A phenylalanine in a loop of the target, a TIGR03067 domain-containing protein from Sneathiella, marked one side of the site where this antibody Fv sat. A second loop, with an arginine beside an aspartate, lay between the heavy and light chain contacts. Nothing was measured: all structures and effects came from a prediction model.

Target: MNVLTSPDTQSLQGTWRVETATVQGKTIAPVIGQHLSFNGDHFRIDKDGSQVFGGRYSLSNGSDPLQIDFEQTESDFMSGHWRGIYKVSDEKLTISDNARDTSLPRPTGFSEGENENCILIQYRRVAD

Starting Fv: VH: EVQLVESGGGLVQPGGSLRLSCAASGFTVKDAEIHWVRQAPGKGLEWVGAIKLYWELINYADSVKGRFTISADTSKNTAYLQMNSLRAEDTAVYYCARNSGKDNRSDLAYWGQGTLVTVSS VL: DIQMTQSPSSLSASVGDRVTITCRASQVIYKALAWYQQKPGKAPKLLIYAASNLQSGVPSRFSGSGSGTDFTLTISSLQPEDFATYYCQQSYSFVYTFGQGTKVEIK

Predicted complex (target, then binder):
Amino acid sequence: MNVLTSPDTQSLQGTWRVETATVQGKTIAPVIGQHLSFNGDHFRIDKDGSQVFGGRYSLSNGSDPLQIDFEQTESDFMSGHWRGIYKVSDEKLTISDNARDTSLPRPTGFSEGENENCILIQYRRVAD
Amino acid sequence: EVQLVESGGGLVQPGGSLRLSCAASGFTVKDAEIHWVRQAPGKGLEWVGAIKLYWELINYADSVKGRFTISADTSKNTAYLQMNSLRAEDTAVYYCARNSGKDNRSDLAYWGQGTLVTVSS
Amino acid sequence: DIQMTQSPSSLSASVGDRVTITCRASQVIYKALAWYQQKPGKAPKLLIYAASNLQSGVPSRFSGSGSGTDFTLTISSLQPEDFATYYCQQSYSFVYTFGQGTKVEIK
Repeated sequence: MNVLTSPDTQSLQGTWRVETATVQGKTIAPVIGQHLSFNGDHFRIDKDGSQVFGGRYSLSNGSDPLQIDFEQTESDFMSGHWRGIYKVSDEKLTISDNARDTSLPRPTGFSEGENENCILIQYRRVAD
Repeated sequence: EVQLVESGGGLVQPGGSLRLSCAASGFTVKDAEIHWVRQAPGKGLEWVGAIKLYWELINYADSVKGRFTISADTSKNTAYLQMNSLRAEDTAVYYCARNSGKDNRSDLAYWGQGTLVTVSS
Repeated sequence: DIQMTQSPSSLSASVGDRVTITCRASQVIYKALAWYQQKPGKAPKLLIYAASNLQSGVPSRFSGSGSGTDFTLTISSLQPEDFATYYCQQSYSFVYTFGQGTKVEIK
């Protein structure tokens, strides 16, 4: 079997709009409606039409849950290595990560008791 | 250079109100966590509350919930602690502090020099 | 709220001694723990972040260890300028509680 790129790398490509964002069940309203875009191995996050974050991302193989890492380098605000988990389908993406405080551990799951007080974000794909 | 300067402390009677200011320079408060920490004379540090403007999160210690309000004015690059219904046990030096910027950590790398609030009749 | 309990509340030691201060969290906080030093009349100063990382400009005689609920600050060879009160603080929850403090006195 030829191993090319992770199938999820292709599934992630494009632009995703935040539908819900929570920490410990509390809605984080300013994050709702932001856009996360993947282009190759790059990501960017836009708020109100302007880029607020960006850099490179990588995916793990074989983990459960699947892992995603962001290296945020395009803004001094919240710069560094964000560790997360994800699941993706054609129209929905769920990410939980430690972007709010990188001293938090990577989440072990998507449930409130499993996400280690990390942010939990649910996205919908933006149509072309 | 990151700097924080508290002001607005003073003597106030029980039940009174006072507003503290935390003037920031060398960074934009919009991109930071600003914490208020107090220390009663001869006592330890007590976390009072914090504002995280990007997340629009404001949290308080139980001892001040409902009486204290944290806010910020980004045009003045200043955070505020509005203290209402003051009690004798609120007597303390009040510090503002900022989180570490790199890695977006919540540990408090930058501190002001504090402002004294005395609640006494 | 997460309670942070420090031990001892005070200690006396001689210059050159190894000093150990402990901090216990009432629940698992992983490595979300910082140590601060405060000298009389001064604002606190960050020493250690994320349980074990030395803040820039802090002497290498300071070190931190631990994970989960039990944490330790160590001063490998106590110096006269280390007379101070030391505090731990957790950053796991949004209510960022401090320990009660440990006063270190030089004999």

Numbering is sequential along each chain. Binder residues are marked heavy or light, and unmarked residues are the target's. Each mutant was compared with the baseline, the best design up to then.

## Mutant 1

With heavy K52F and heavy A109K, predicted affinity stayed about level. Neither position had a steady target contact before or after, which probably explains it. Heavy N104 gained a backbone hydrogen bond with T102, but the baseline stood.

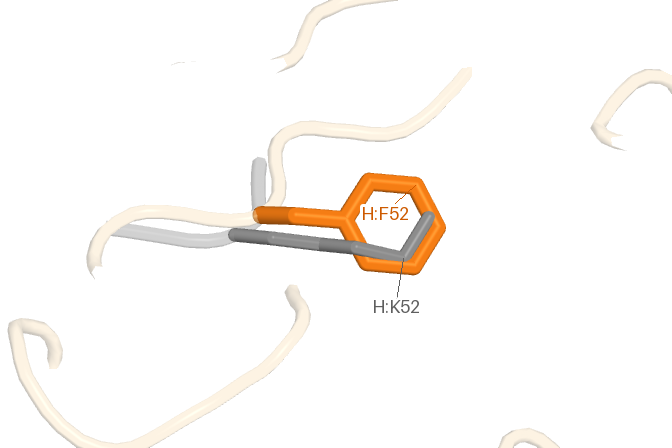
Heavy K52F, with the old side chain gray and the new one orange; target residues, blue in close-ups, are too distant to appear here. In every panel, a dashed line is a polar contact in that particular model; the text counts only contacts that most of the models share.

## Mutant 2

According to the model, heavy D31Q with light F94L likely enhanced binding. Heavy 31, in CDR-H1, packed against F77 either way, and a neutral amide may have suited that ring better than a carboxylate. In CDR-L3, light 94 kept V23 and traded R100 for Q24. Heavy D103 lost its backbone bond with S79. The contacts did not single out a cause, and both substitutions were kept.

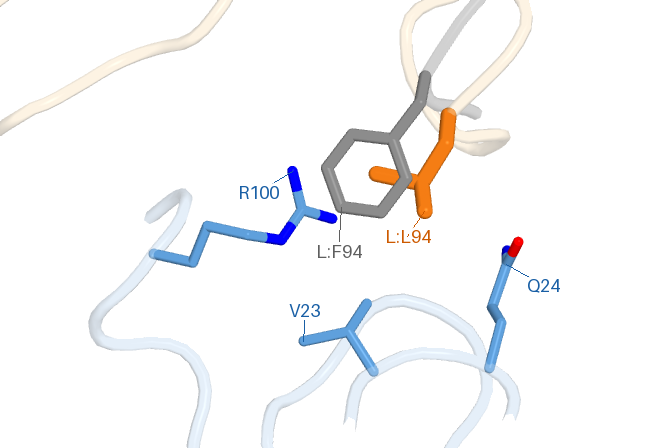
Light F94L with target V23, Q24 and R100.

## Mutant 3

The heavy E33Q, heavy D103L mutant had higher predicted affinity than the baseline. Heavy 33 gave up only a marginal contact with R100. In CDR-H3, heavy D103 had made a backbone hydrogen bond to T102, whereas the leucine lay against F77 and M78 and bonded backbone to backbone with F77. Heavy K102 also settled onto D76 and F77.

Covering these hydrophobic side chains plausibly outweighed the contacts lost by heavy Y54 (Q34, M78) and heavy W55 (V31). Both substitutions were carried forward.

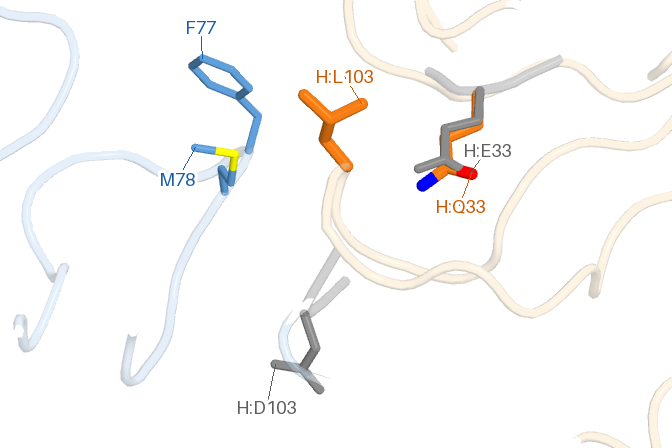
Heavy D103L and heavy E33Q with target F77 and M78, the old binder laid onto the new pose.

## Mutant 4

Heavy E56D with heavy L103D made the Fv bind far worse in the prediction. Heavy 56 still touched P30, but the pose shifted. Heavy D103 bonded to S79 and T102 instead of covering F77 and M78, while heavy K102 left D76 and heavy W55 left M78. Losing the hydrophobic cover seemed the likelier cause, and the baseline was retained.

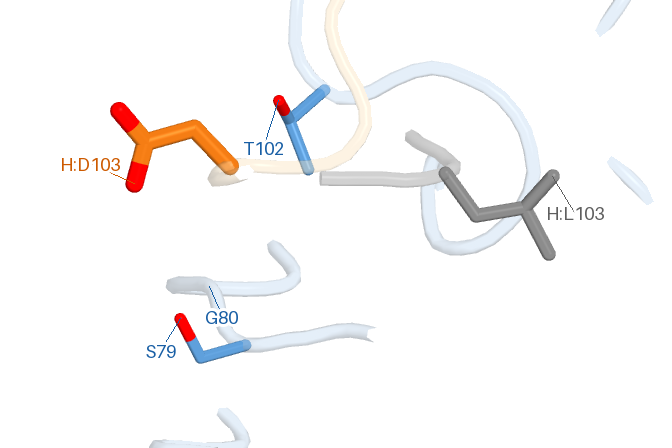
Heavy L103D with target S79, G80 and T102, the old binder laid onto the new pose.

## Mutant 5

With heavy Y54L and heavy L103K, expected affinity fell sharply. In CDR-H2, heavy L54 kept F77 but missed F53, which the tyrosine had reached. Heavy K103, like the aspartate, left F77 and M78 for a backbone bond to T102, and heavy K102 again lost D76. Neither charge seemed able to replace leucine. The baseline stayed.

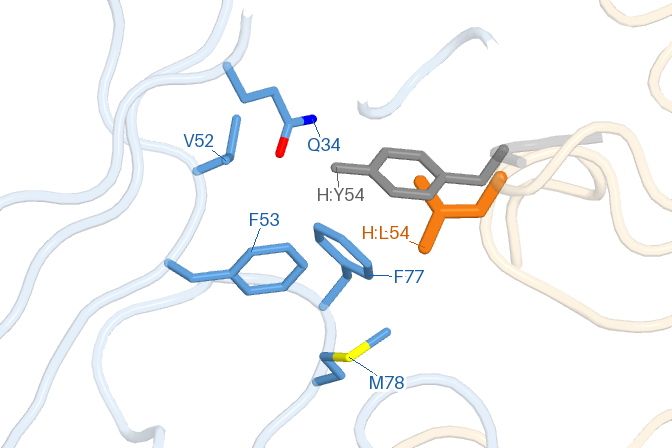
Heavy Y54L with target Q34, V52, F53, F77 and M78.

## Mutant 6

The model suggested that light Y30R with light L94S diminished binding. In CDR-L1, light R30 kept P105 and replaced the tyrosine's packing and hydrogen bond to E116 with a salt bridge. Light S94 hydrogen-bonded to Q24 but no longer packed against it or V23. The polar gains may not have repaid the lost packing, and neither substitution was kept.

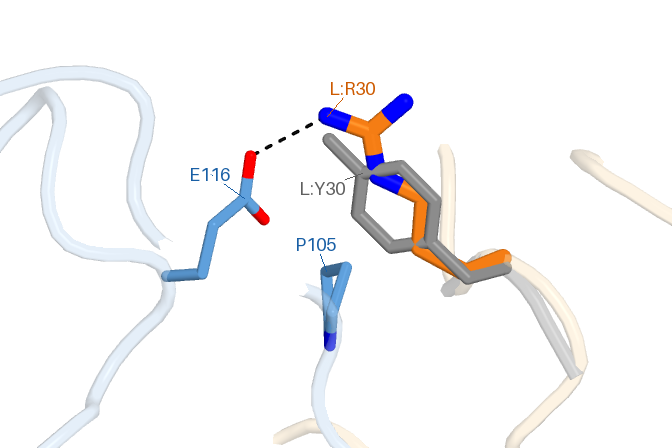
Light Y30R with target P105 and E116.

## Mutant 7

Computed affinity for the heavy Q31H, heavy L103D mutant was lower than the baseline's. Heavy H31 rested on F77 as the glutamine had. Heavy D103 again gave up F77 and M78, and heavy K102 left D76, although heavy Y54 regained its bond to Q34. The recurring pattern pointed to heavy 103, and the baseline stood.

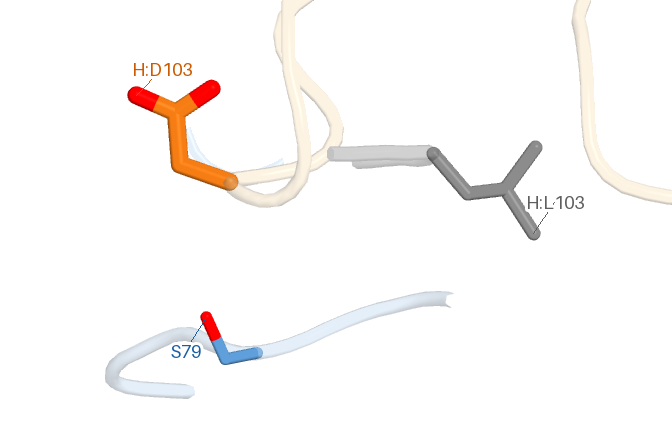
Heavy L103D with target S79, the old binder laid onto the new pose.

## Mutant 8

Heavy K52I with light S93T made the Fv a better binder in the model. Heavy K52 had by now come close to R100, so the isoleucine, itself without a steady contact, may have relieved a repulsion. No such proximity had been evident when heavy K52F was tried.

Light T93 only grazed Q24 and N117, but light Y92 gained a backbone bond to R100, and light L94 gained one to Q24 and packed against R100. Either substitution could have contributed, and the pair became the baseline.

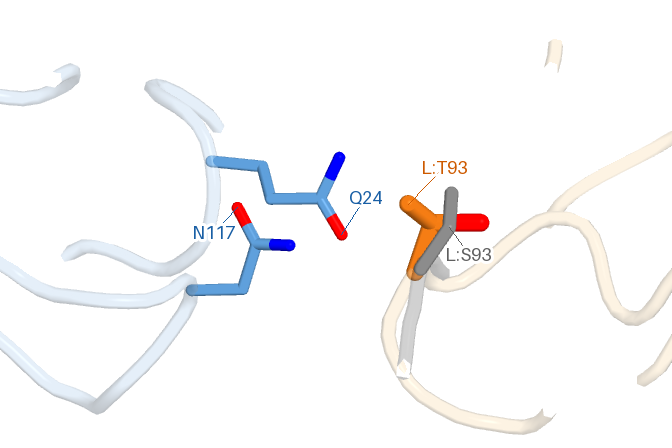
Light S93T with target Q24 and N117.

## Mutant 9

With heavy S106R and light Y92L, predicted affinity decreased. Heavy R106 turned the serine's hydrogen bond with D101 into a salt bridge, but put a positive charge beside R100. Light L92 lost the tyrosine's contacts with L104 and E116 and its backbone bond to N117, and light Y30 also left E116. Repulsion and lost aromatic coverage were both plausible causes. The mutant was dropped.

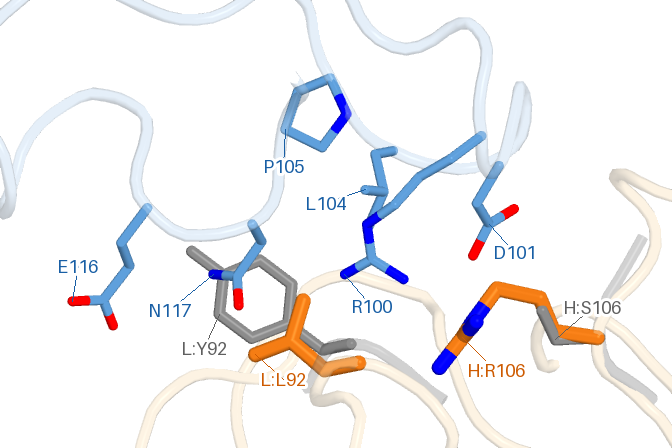
Light Y92L and heavy S106R with target R100, D101, L104, P105, E116 and N117.

## Mutant 10

By the model's account, light Y30F with light T93K had little effect on binding. Light F30 still lay against P105 and E116, suggesting that the hydroxyl's bond was dispensable. Light K93 brushed Q24 and N117 as lightly as the threonine had. The baseline was unchanged.

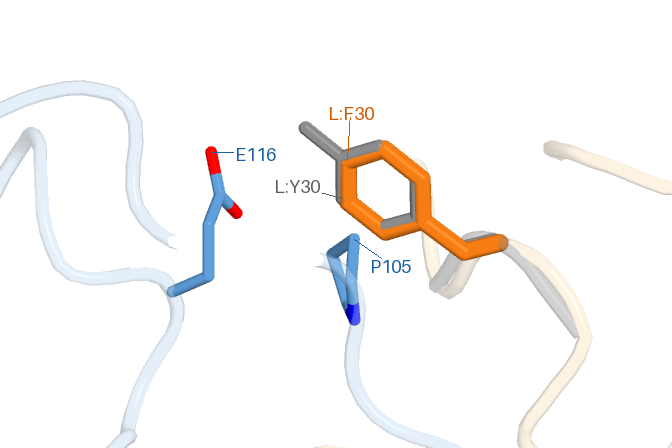
Light Y30F with target P105 and E116.

## Mutant 11

The heavy Y54I, heavy S106H mutant came out below the baseline in predicted affinity. Heavy I54 held F77 but lost F53. Heavy H106 packed against D101 and bonded to the R100 backbone in place of the serine's bond to D101. Heavy N104 lost contacts with S79 and T102, so extra bulk may have disturbed CDR-H3. Neither substitution was kept.

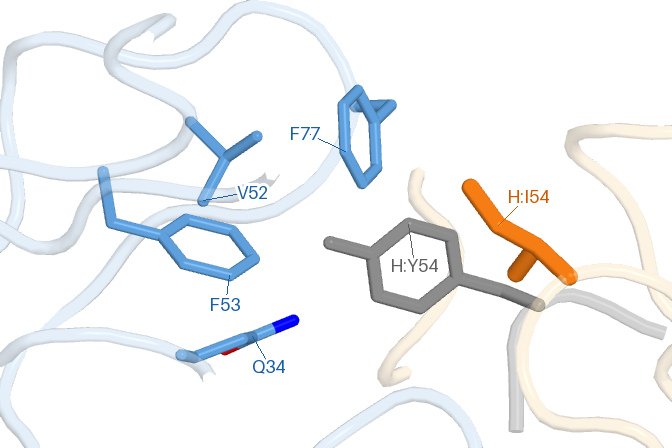
Heavy Y54I with target Q34, V52, F53 and F77.

## Mutant 12

Heavy Y54G with heavy K102R left the Fv binding far worse in the model. Glycine at heavy 54 lost F53 and F77 and only skimmed P30. Heavy R102 kept F77 but lost the lysine's hold on D76 and M78, and heavy L103 came away from F77. Uncovering that ring from both loops probably drove the drop. The baseline stayed.

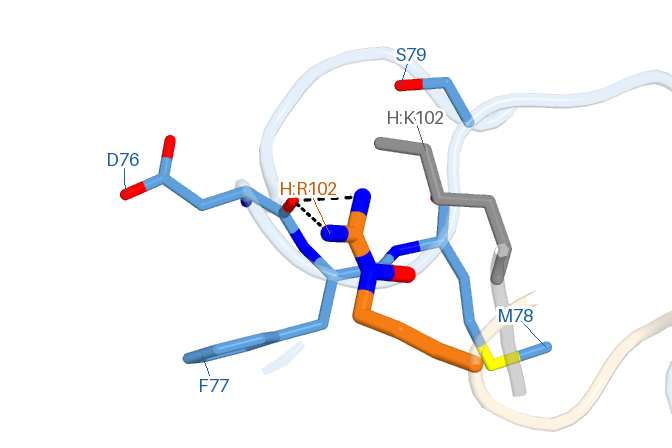
Heavy K102R with target D76, F77, M78 and S79.

## Mutant 13

With heavy Q31F and light Y30D, expected affinity hardly moved. Heavy F31 still packed against F77. Light D30 kept P105 but lost E116, and heavy Y54 lost F53. The contacts did not explain why these losses were tolerated, though the result hinted that light L94S had been the costlier half of mutant 6. The baseline stood.

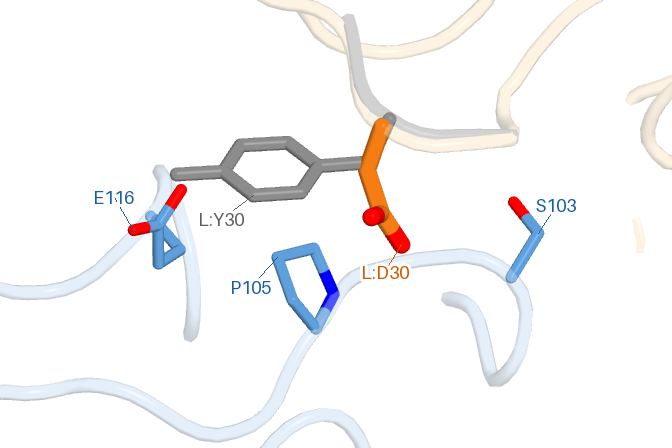
Light Y30D with target S103, P105 and E116.

## Mutant 14

The model indicated that heavy N104Y with light L94V likely weakened binding. Heavy Y104 reached F53, G80 and W82 and bonded to Q72, but gave up the asparagine's hydrogen bonds to the S79 and A99 backbones. Heavy L103 lost its backbone bond with F77, and the shorter light V94 no longer packed against V23 or Q24. The ring's wider reach apparently did not make up for this, and the mutant was dropped.

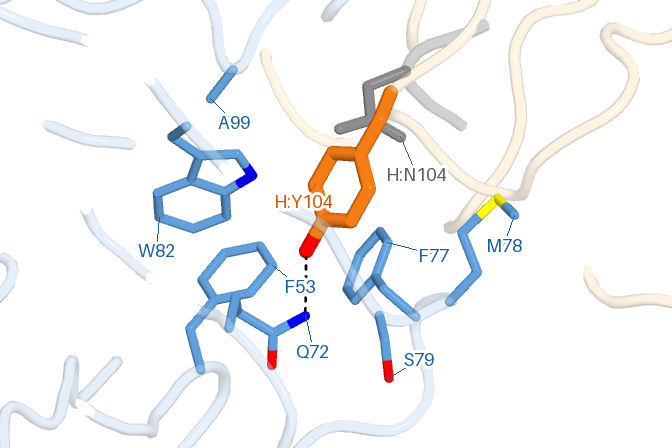
Heavy N104Y with target F53, Q72, F77, M78, S79, W82 and A99.

## The resulting design

Mutant 8 was the best overall, with a confidently modelled interface and far better predicted binding than the start. It carried heavy D31Q, E33Q, K52I and D103L, and light S93T and F94L.

Final Fv: VH: EVQLVESGGGLVQPGGSLRLSCAASGFTVKQAQIHWVRQAPGKGLEWVGAIILYWELINYADSVKGRFTISADTSKNTAYLQMNSLRAEDTAVYYCARNSGKLNRSDLAYWGQGTLVTVSS VL: DIQMTQSPSSLSASVGDRVTITCRASQVIYKALAWYQQKPGKAPKLLIYAASNLQSGVPSRFSGSGSGTDFTLTISSLQPEDFATYYCQQSYTLVYTFGQGTKVEIK

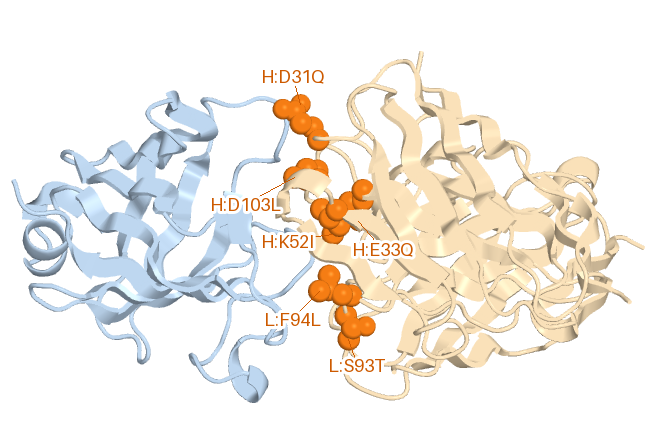
The final complex, with the target pale blue, the binder pale orange and side chains that differ from the start as orange spheres.

Substitutions always came in pairs, so individual roles remained inferences. The predictions most consistently favored covering F77 and M78, with leucine at heavy 103, lysine at heavy 102 and tyrosine at heavy 54. Heavy W55, never varied, bridged I28, M78 and R100. Near S79, A99 and D101, they favored small hydrogen-bonding side chains: asparagine at heavy 104 and serine at heavy 106. On the light chain, they favored tyrosine at 92 against L104, E116 and N117, and leucine at 94 against V23 and Q24. Heavy 31 and light 30 and 93 appeared more tolerant.

The predictions argued against a charge at heavy 103, a smaller side chain at heavy 54 or light 94, bulk at heavy 104 or 106, and positive charge beside R100. Neither mutant that added a salt bridge improved predicted binding.